The target was an LppA-like lipoprotein from Curtobacterium.

Target sequence: MTPEEAQRDALTLLDQTTASADLDWSSPGEPVSKECPKGVRYQYMVHAPVTSKQAELADSLSEFWRSRGLEVERSQQDFGSKYGRVYGATAKADGNAGAAFEITNGNALVSVNSQCVAGSPDDE

Starting nanobody (both chains numbered sequentially, without an antibody scheme): DVQLVESGGGLVQPGGSLRLSCAASESVFFNISAAWYRQGPGEQRELVAVIFWMGLSFYADSVKGRFTISRDNAKNMVYLLMSNLRPEDTAVYYCNRLFMKPWGQGTQVTVSS

This is the structural model for those sequences.
């Protein structure tokens, strides 16, 4: 798998994830390249305002990732009135590719990581 | 998988200070969130502090006012500045992103006279 294919796969999952939720998602922009044992991995991240129903959003995103065959682990904790109950999840795929979300009482954040592939973290 | 390396622990007297450091093998690992946890003898691991991706911090009541979490995204490092340490702060300290696994080996902090 080439770096370009890894980026395309990550963006596809991100686009499918955001399409599964009716929110005002930001644009992913350029990926952040990350060192990993085989070489390089690419991260895309988006966020959206969330005013209500954070638990339902967490359930919906988790169900979507499971429907794509990802191994999903959920977490949550109450952080008081400032952040409310924060919902998190990780979703793992083959080749160390994966996704995660973090949902607060005002914001949802989703990230997707590509597979680690041969290459250099010297992007740009 | 990411590798997490905690350091900066040691033996310190009550009232003393320590600065813990955390490194991750993936660059920008901590750009989403960063957290410190601790596990005392015979206790469950508990959250101590977290920085959220927007930069605001949360602290457990037991450490509020004494501990400060910070991160340096350029170096991909997370820190915990601990001051006015008490015997009940004795624990193995672990870093990660909020809600993430697996764990590093941690760094031992022992507060004893």
């Amino acid at each position: 798998m080439t770096p370009e294919e890894a980026q395309r796969d990550a963006l596809t999952l991100l686009d499918q994830t955001t399409a599964s939720a009716d929110l005002d998602w930001s644009s992913p922009g350029e990926p952040v390249s990350k060192e990993c044992p085989k070489g390089v991995r690419y991260q895309y991240m988006v966020h959206a305002p969330v005013t209500s129903k954070q638990a339902e959003l967490a359930d919906s995103l988790s169900e979507f990732w499971r429907s794509r065959g990802l191994e999903v682990e959920r977490s949550q904790q109450d952080f008081g009135s400032k952040y409310g109950r924060v919902y998190g999840a990780t979703a793992k795929a083959d080749g160390n590719a994966g996704a995660a979300f973090e949902i607060t009482n005002g914001n949802a954040l989703v990230s997707v990581n590509s597979q680690c592939v041969a290459g250099s973290p010297d992007d740009e | 998988d990411v590798q997490l390396v905690e350091s900066g622990g040691g033996l310190v007297q009550p009232g003393g200070s320590l600065r813990l450091s955390c490194a991750a093998s993936e660059s920008v690992f901590f750009n989403i969130s960063a957290a410190w946890y601790r596990q005392g003898p015979g206790e469950q691991r508990e959250l101590v502090a977290v920085i959220f991706w927007m930069g605001l911090s949360f602290y457990a009541d037991s450490v509020k006012g004494r501990f400060t979490i910070s991160r340096d995204n350029a170096k991909n490092m997370v820190y915990l500045l601990m001051s006015n340490l008490r015997p009940e702060d004795t624990a193995v300290y672990y870093c990660n992103r909020l809600f993430m696994k697996p764990w590093g080996q941690g760094t031992q902090v022992t507060v004893s006279s």

All structures and effects on binding described here were computed, and none was measured.

The first candidate was p.Trp53Thr, in CDR2, where the tryptophan lay against target His47 and Leu109. Modeling suggested that the binder lost affinity, so the starting design remained the current lead. Threonine kept the Leu109 contact and hydrogen-bonded to target Glu102, but no longer reached His47. The new bond apparently could not replace a broad aromatic face.

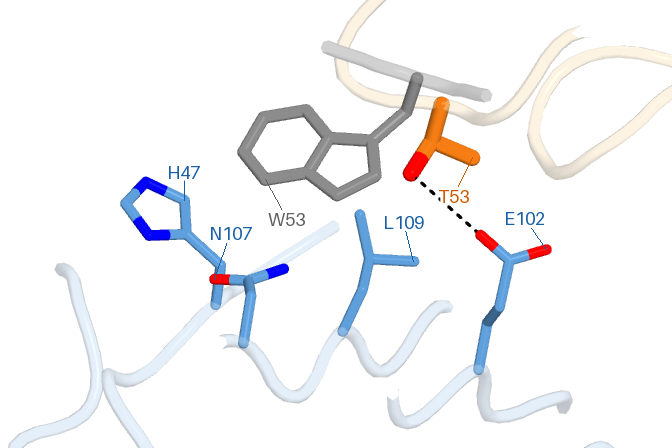
The p.Trp53Thr swap near target His47, Glu102 and Leu109, with the old side chain gray, the new one orange and target residues blue. Only one of the repeated predictions is pictured each time, with dashes for its possible hydrogen bonds; the text goes by what most predictions agree on, which may be fewer bonds.

Next door, p.Phe52Asn replaced a ring that rested on target Phe79 and Tyr83. The mutation severely compromised predicted affinity. The variant could not be placed reliably, but a small polar amide was probably a poor partner for these aromatic loop residues.

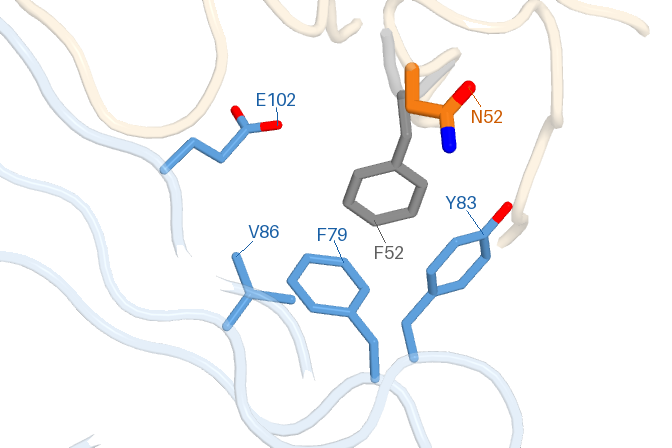
The p.Phe52Asn swap, overlaid on the earlier pose, beside target Phe79 and Tyr83.

The swap p.Phe52Ile put a branched hydrophobe against the same aromatic pair. Binding dropped, per the model, though less than with asparagine. The pose was again uncertain. Hydrophobicity seemed to supply part of what this position needed, with the flat ring perhaps supplying the rest.

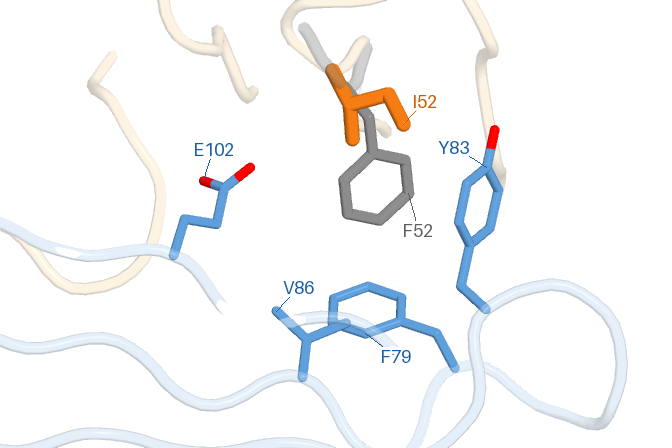
The p.Phe52Ile swap, overlaid on the earlier pose, near target Phe79, Tyr83 and Val86.

The candidate p.Ser33Phe/p.Ser57Val/p.Phe99Asn touched all three CDRs. Ser33 had hydrogen-bonded to target Glu102, Ser57 had grazed target Tyr83, and Phe99 had covered target Ser75, Gln76, Gln77, Val86 and Gly88. Modeling suggested that the binder roughly retained its affinity, and the swaps were not kept. In a shifted pose, Phe33 lay on target Gly88 and Glu102, the Val57 backbone bonded to Tyr83, and Asn99 found no lasting partner. Gains and losses may have canceled.

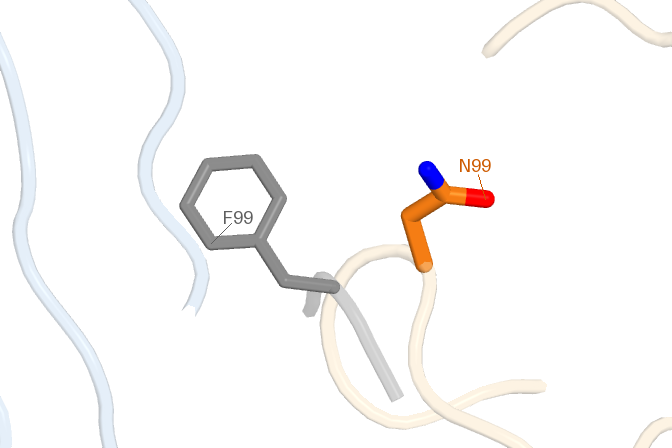
The p.Phe99Asn swap, with the old binder overlaid on the new pose and no target residue near enough to draw.

In CDR2, p.Leu56Arg changed a leucine that leaned on target Tyr83. The mutation boosted predicted affinity, and this candidate became the current lead. Arginine leaned on the same ring, so the contacts alone did not explain the gain. Its guanidinium group may have offered a cation–π interaction while tolerating solvent better than leucine.

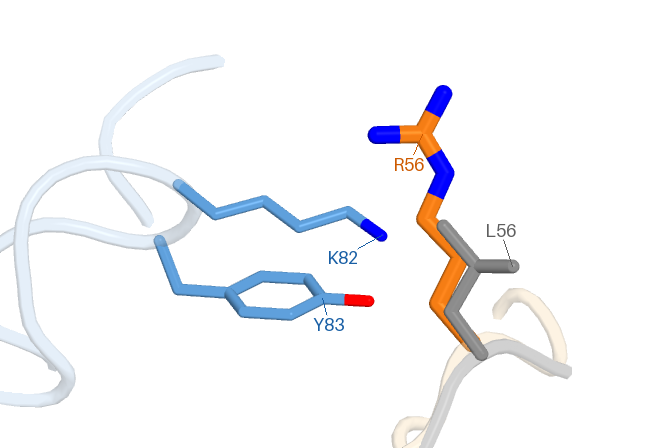
The p.Leu56Arg swap beside target Lys82 and Tyr83.

On that background came p.Ser27Gly/p.Ile32Val/p.Phe52His. Ser27 had brushed target Lys34 and Glu35, Ile32 had sat on target Leu109, and Phe52 had met target Phe79, Tyr83 and Val86. Binding fell steeply, per the model, and no dependable pose emerged. The earlier single swaps made the loss of Phe52 a likely contributor, although it was not isolated here.

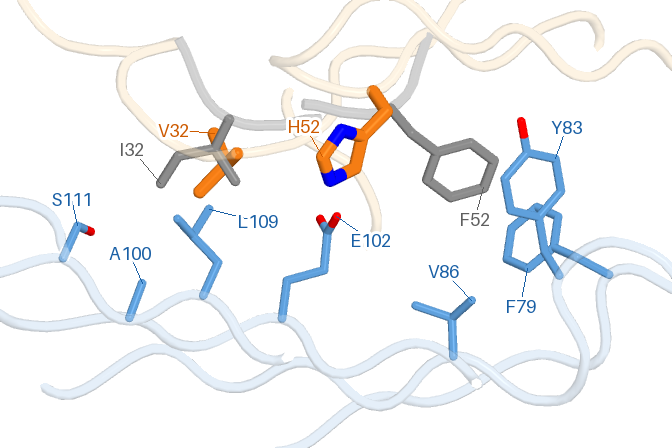
The p.Phe52His and p.Ile32Val swaps, overlaid on the earlier pose, near target Phe79, Tyr83, Val86 and Leu109.

With p.Trp53Phe, a smaller ring replaced the one lying on target His47 and Leu109. Modeling suggested that affinity was essentially retained, and the current lead stayed in place. Phenylalanine preserved both contacts, which threonine had not, implying that an aromatic face mattered more than the full indole.

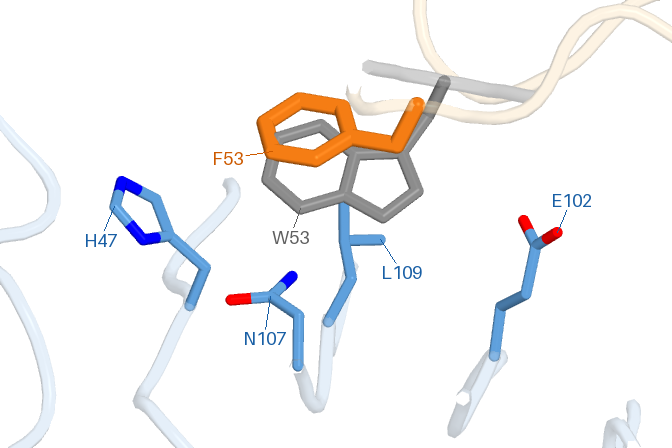
The p.Trp53Phe swap near target His47, Asn107 and Leu109.

In CDR3, p.Lys101Glu reversed the charge of a residue that only just reached target Glu73. The mutation sharply compromised predicted affinity. Glu101 made no persistent contact, and binder Glu26 lost its salt bridge to target Lys34. Repulsion from Glu73 was a plausible cause, since charges act beyond touching distance.

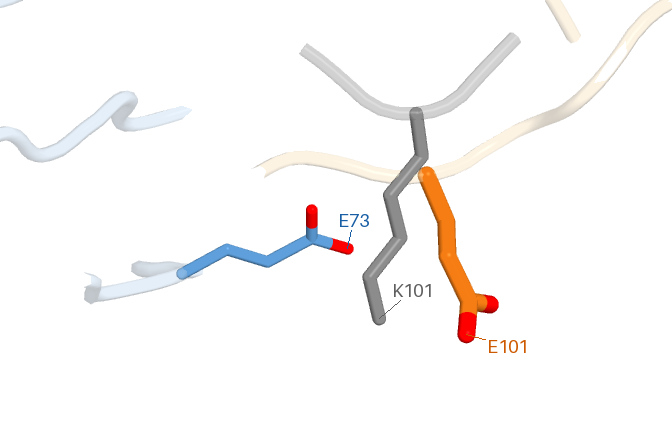
The p.Lys101Glu swap beside target Glu73.

The candidate p.Ser33Thr/p.Phe52Tyr/p.Leu98Ser altered the serine bonded to target Glu102, the ring on target Phe79, Tyr83 and Val86, and a CDR3 leucine that also touched Phe79. Modeled binding dropped heavily, leaving no trustworthy pose. Two of the swaps brought hydroxyls to a hydrophobic patch, which may have been costly, but none could be blamed individually.

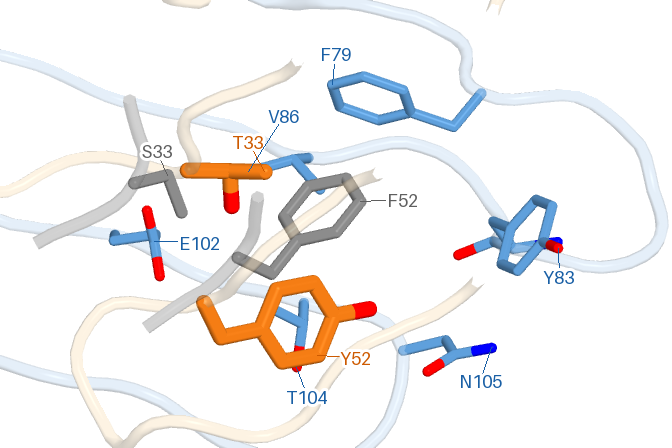
The p.Phe52Tyr and p.Ser33Thr swaps near target Phe79, Tyr83, Val86 and Glu102.

Then came p.Val50Ile/p.Phe58Leu/p.Phe99Tyr. Val50 and Phe58 had both rested on target Phe79, and Phe99 on the target strands around Ser75 and Gly88. Modeling suggested that the binder lost affinity. Ile50 and Leu58 still touched Phe79, and Leu58 also met target Tyr83, while Tyr99 lay on target Ser75, Gly88 and Thr90 and bonded to the backbone of target Phe101. The pose moved, however, and binder Glu26 lost its salt bridges to target Lys34 and Arg41, perhaps outweighing these gains.

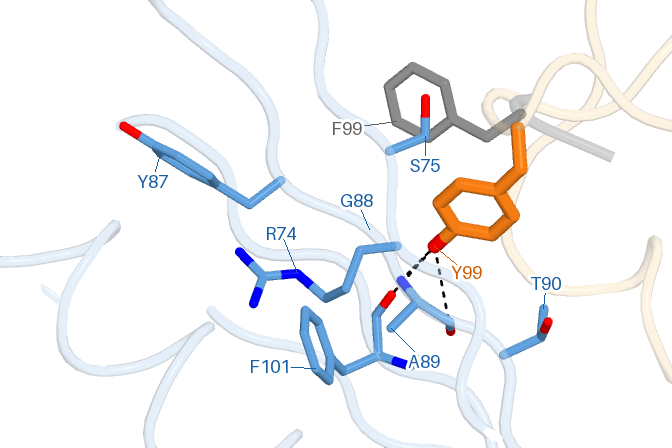
The p.Phe99Tyr swap near target Ser75, Gly88, Thr90 and Phe101.

The swaps p.Ile32Ser/p.Ser57Trp/p.Phe99Leu involved the isoleucine on target Leu109, the serine skimming target Tyr83, and again the broadly packed Phe99. Together they greatly compromised predicted affinity. The binder shifted, with Ser32 disengaged and Leu99 merely brushing target Ser75 and Gly88, although the Trp57 backbone bonded to Tyr83. Less hydrophobic cover over the target's strands was a likely explanation.

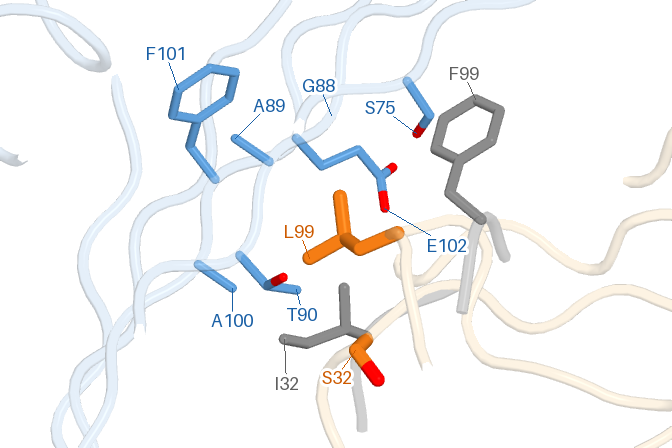
The p.Phe99Leu and p.Ile32Ser swaps near target Ser75, Gly88, Ala100 and Glu102.

In CDR3, p.Met100Gln replaced a methionine resting on target Thr90. Binding rose, per the model, making this the current lead. Glutamine kept that contact, while binder Val28 stopped packing against target Lys34, so the contacts offered no clear explanation. An amide of similar length may simply have suited the polar surroundings better.

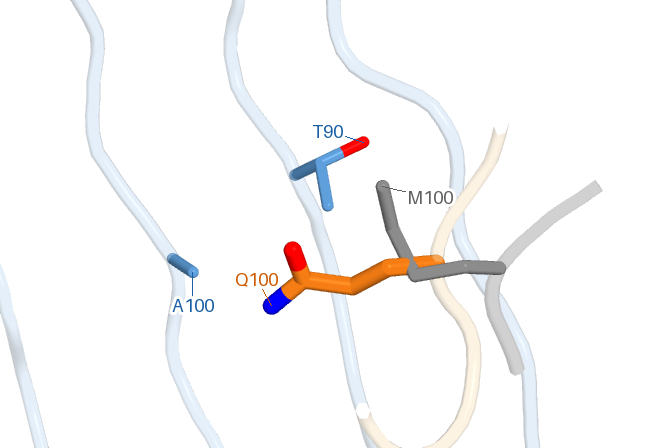
The p.Met100Gln swap beside target Thr90 and Ala100.

Next, p.Asn31Gly removed a CDR1 side chain that hydrogen-bonded to target Gln43. Modeling suggested a loss of affinity. Glycine only skimmed target Gln43, Met45 and Leu109, and the bonds from binder Ser27 and Val28 to target Glu35 and Lys34 disappeared. Losing an anchor while adding flexibility probably loosened the loop.

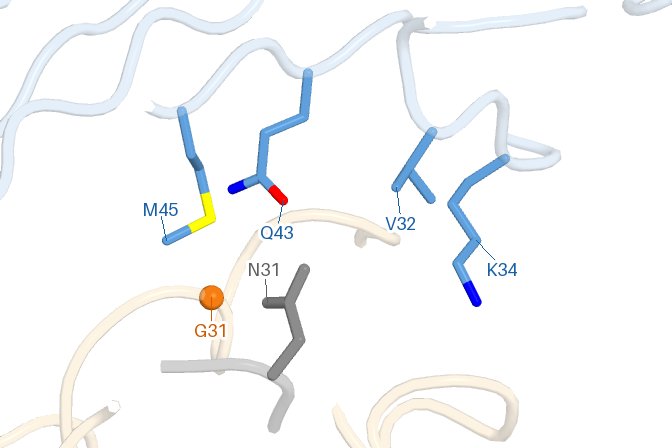
The p.Asn31Gly swap near target Lys34, Gln43 and Met45.

The swap p.Val28Ile enlarged a CDR1 residue that packed against target Val32 and bonded through its backbone to target Lys34. The mutation compromised predicted affinity. Isoleucine made only glancing contact with Lys34, and binder Glu26 and Ser27 lost their polar links to target Lys34 and Glu35. The fit here seemed too close for extra bulk.

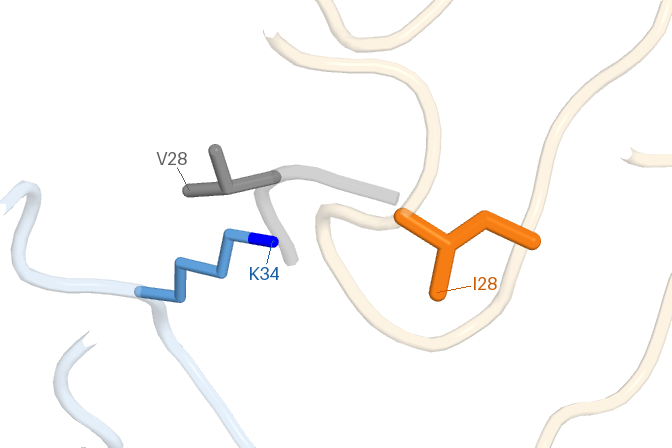
The p.Val28Ile swap beside target Lys34, with the old binder overlaid on the new pose.

Also in CDR1, p.Phe30Ser replaced a ring that had no consistent contact with the target. Binding dropped sharply, per the model. Serine had none either, and although binder Asn31 gained contact with target Met45, Ser27 and Val28 lost their bonds to target Glu35 and Lys34. Direct contacts could not account for the result; the ring may have held the loop in shape.

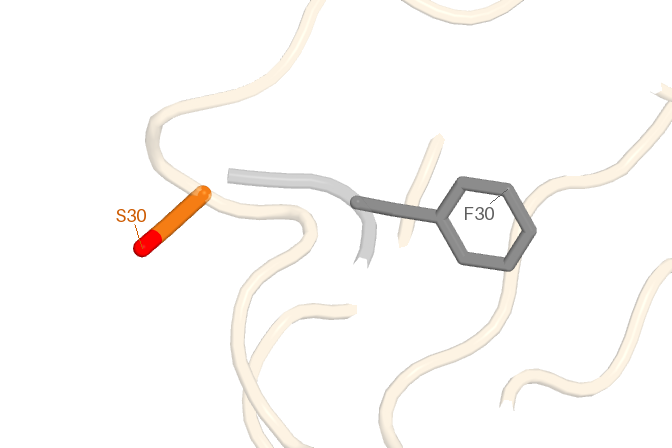
The p.Phe30Ser swap, with the old binder overlaid on the new pose and no target residue within drawing range.

The candidate p.Glu26Trp/p.Ile32Val/p.Arg97His changed the glutamate paired with target Lys34 and Arg41, the isoleucine on target Leu109, and a CDR3 arginine close to the like charge of Lys34. Modeling suggested that the binder gained affinity, and all three swaps entered the current lead. In a new pose, Trp26 spread over target Cys36, Pro37, Arg41, Asn96 and Cys116, with a backbone bond to Arg41. Val32 grazed target Glu102 and Leu109, His97 had no regular partner, and binder Phe29 settled onto target Thr90, Gly98 and Ala99. New packing and relief of repulsion could both have helped, but their shares were unknown.

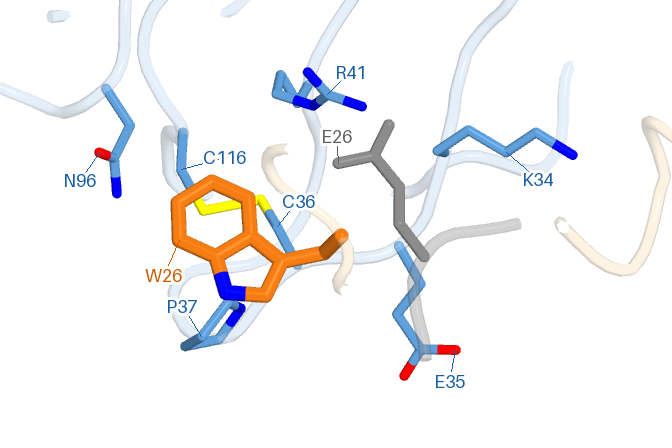
The p.Glu26Trp swap among target Cys36, Pro37, Arg41, Asn96 and Cys116.

Then p.Trp26Glu/p.Trp53Phe/p.Phe58Trp undid the tryptophan near target Cys36 and Arg41 and changed two CDR2 rings. Trp53 by now covered target Met45, His47, Glu102, Asn107 and Leu109, while Phe58 met target Phe79 and Tyr83. The combination boosted predicted affinity and became the current lead. Glu26 regained its salt bridge to Arg41, Phe53 held His47, Asn107 and Leu109, and Trp58 offered a larger ring to the same aromatic pair. Binder Phe30 also gained contacts with target Met45 and Ser111. No single swap could be credited, but Trp26 was evidently dispensable in this background.

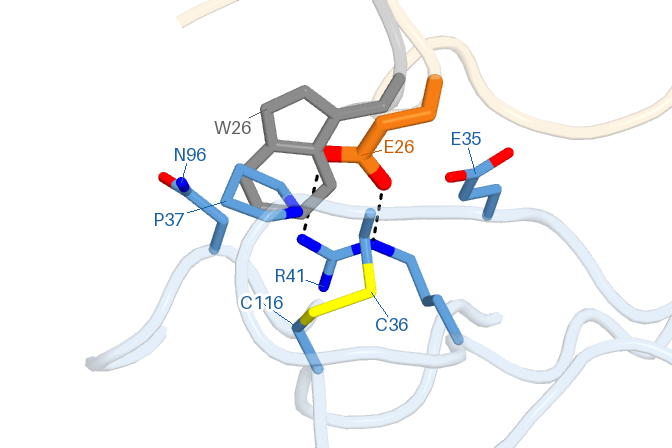
The p.Trp26Glu swap near target Glu35, Cys36 and Arg41.

The candidate p.Phe30Tyr/p.Ser33Gly/p.Phe53Pro altered residues that were all engaged. Phe30 lay on target Val32, Gln43 and Met45, Ser33 bonded to target Glu102, and Phe53 covered target His47, Asn107 and Leu109. Modeled binding fell steeply, and the complex could not be placed with confidence. Losing the serine hydroxyl, exchanging an aromatic ring for proline, or crowding position 30 could each have contributed.

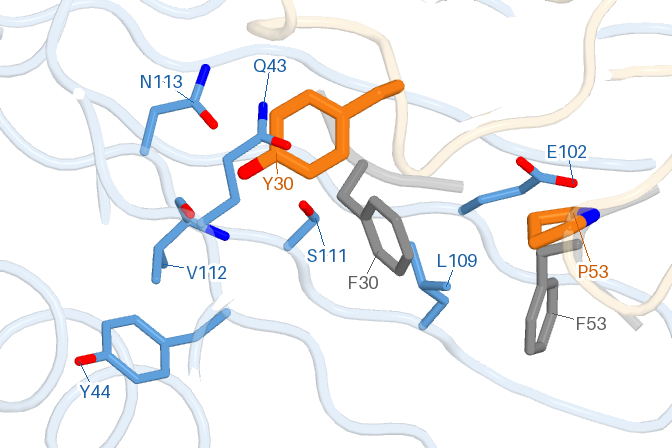
The p.Phe30Tyr and p.Phe53Pro swaps, overlaid on the earlier pose, near target Gln43, Glu102, Leu109 and Ser111.

The best design overall therefore carried p.Ile32Val/p.Trp53Phe/p.Leu56Arg/p.Phe58Trp/p.Arg97His/p.Met100Gln, with Glu26 restored. It was predicted to bind far better than the starting nanobody, through a confidently modeled interface.

Final sequence: DVQLVESGGGLVQPGGSLRLSCAASESVFFNVSAAWYRQGPGEQRELVAVIFFMGRSWYADSVKGRFTISRDNAKNMVYLLMSNLRPEDTAVYYCNHLFQKPWGQGTQVTVSS

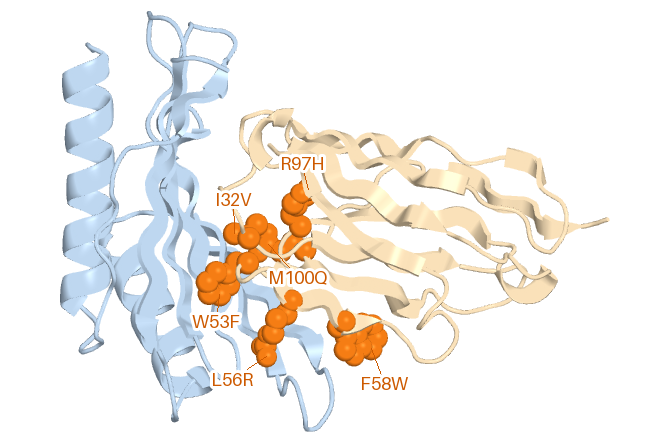
The final complex, with the target pale blue, the binder pale orange and side chains that differ from the start as orange spheres.

Taken together, the predictions favored a binder that surrounded target Phe79 and Tyr83 with hydrophobic and aromatic side chains. Phe52 was the clearest requirement, since every candidate that replaced it fared worse. Leu47, Val50, Trp58 and Phe99 completed that patch, and arginine outperformed leucine at position 56 against Tyr83. Over target His47 and Leu109, binder position 53 did best with an aromatic ring, either phenylalanine or tryptophan.

Along the target's strands, the models favored a well-shaped CDR1, with valine at 28, asparagine at 31 and phenylalanine at 30. In the final pose, binder Phe29 and Phe30 lay across the sheet, Ser33 bonded to target Glu102, and Glu26 paired with target Arg41. Position 100 preferred glutamine to methionine, and ultimately hydrogen-bonded to target Thr90 and the backbone of target Glu73. Val32, His97 and Trp58 were supported only as parts of combinations.

The predictions argued against small polar residues at binder positions 30, 52 and 53, extra bulk at 28, glycine at 31, and a negative charge at 101 near target Glu73. They also cautioned against treating a residue with little target contact as free to change, since swaps at 30 and 101 carried some of the largest modeled losses.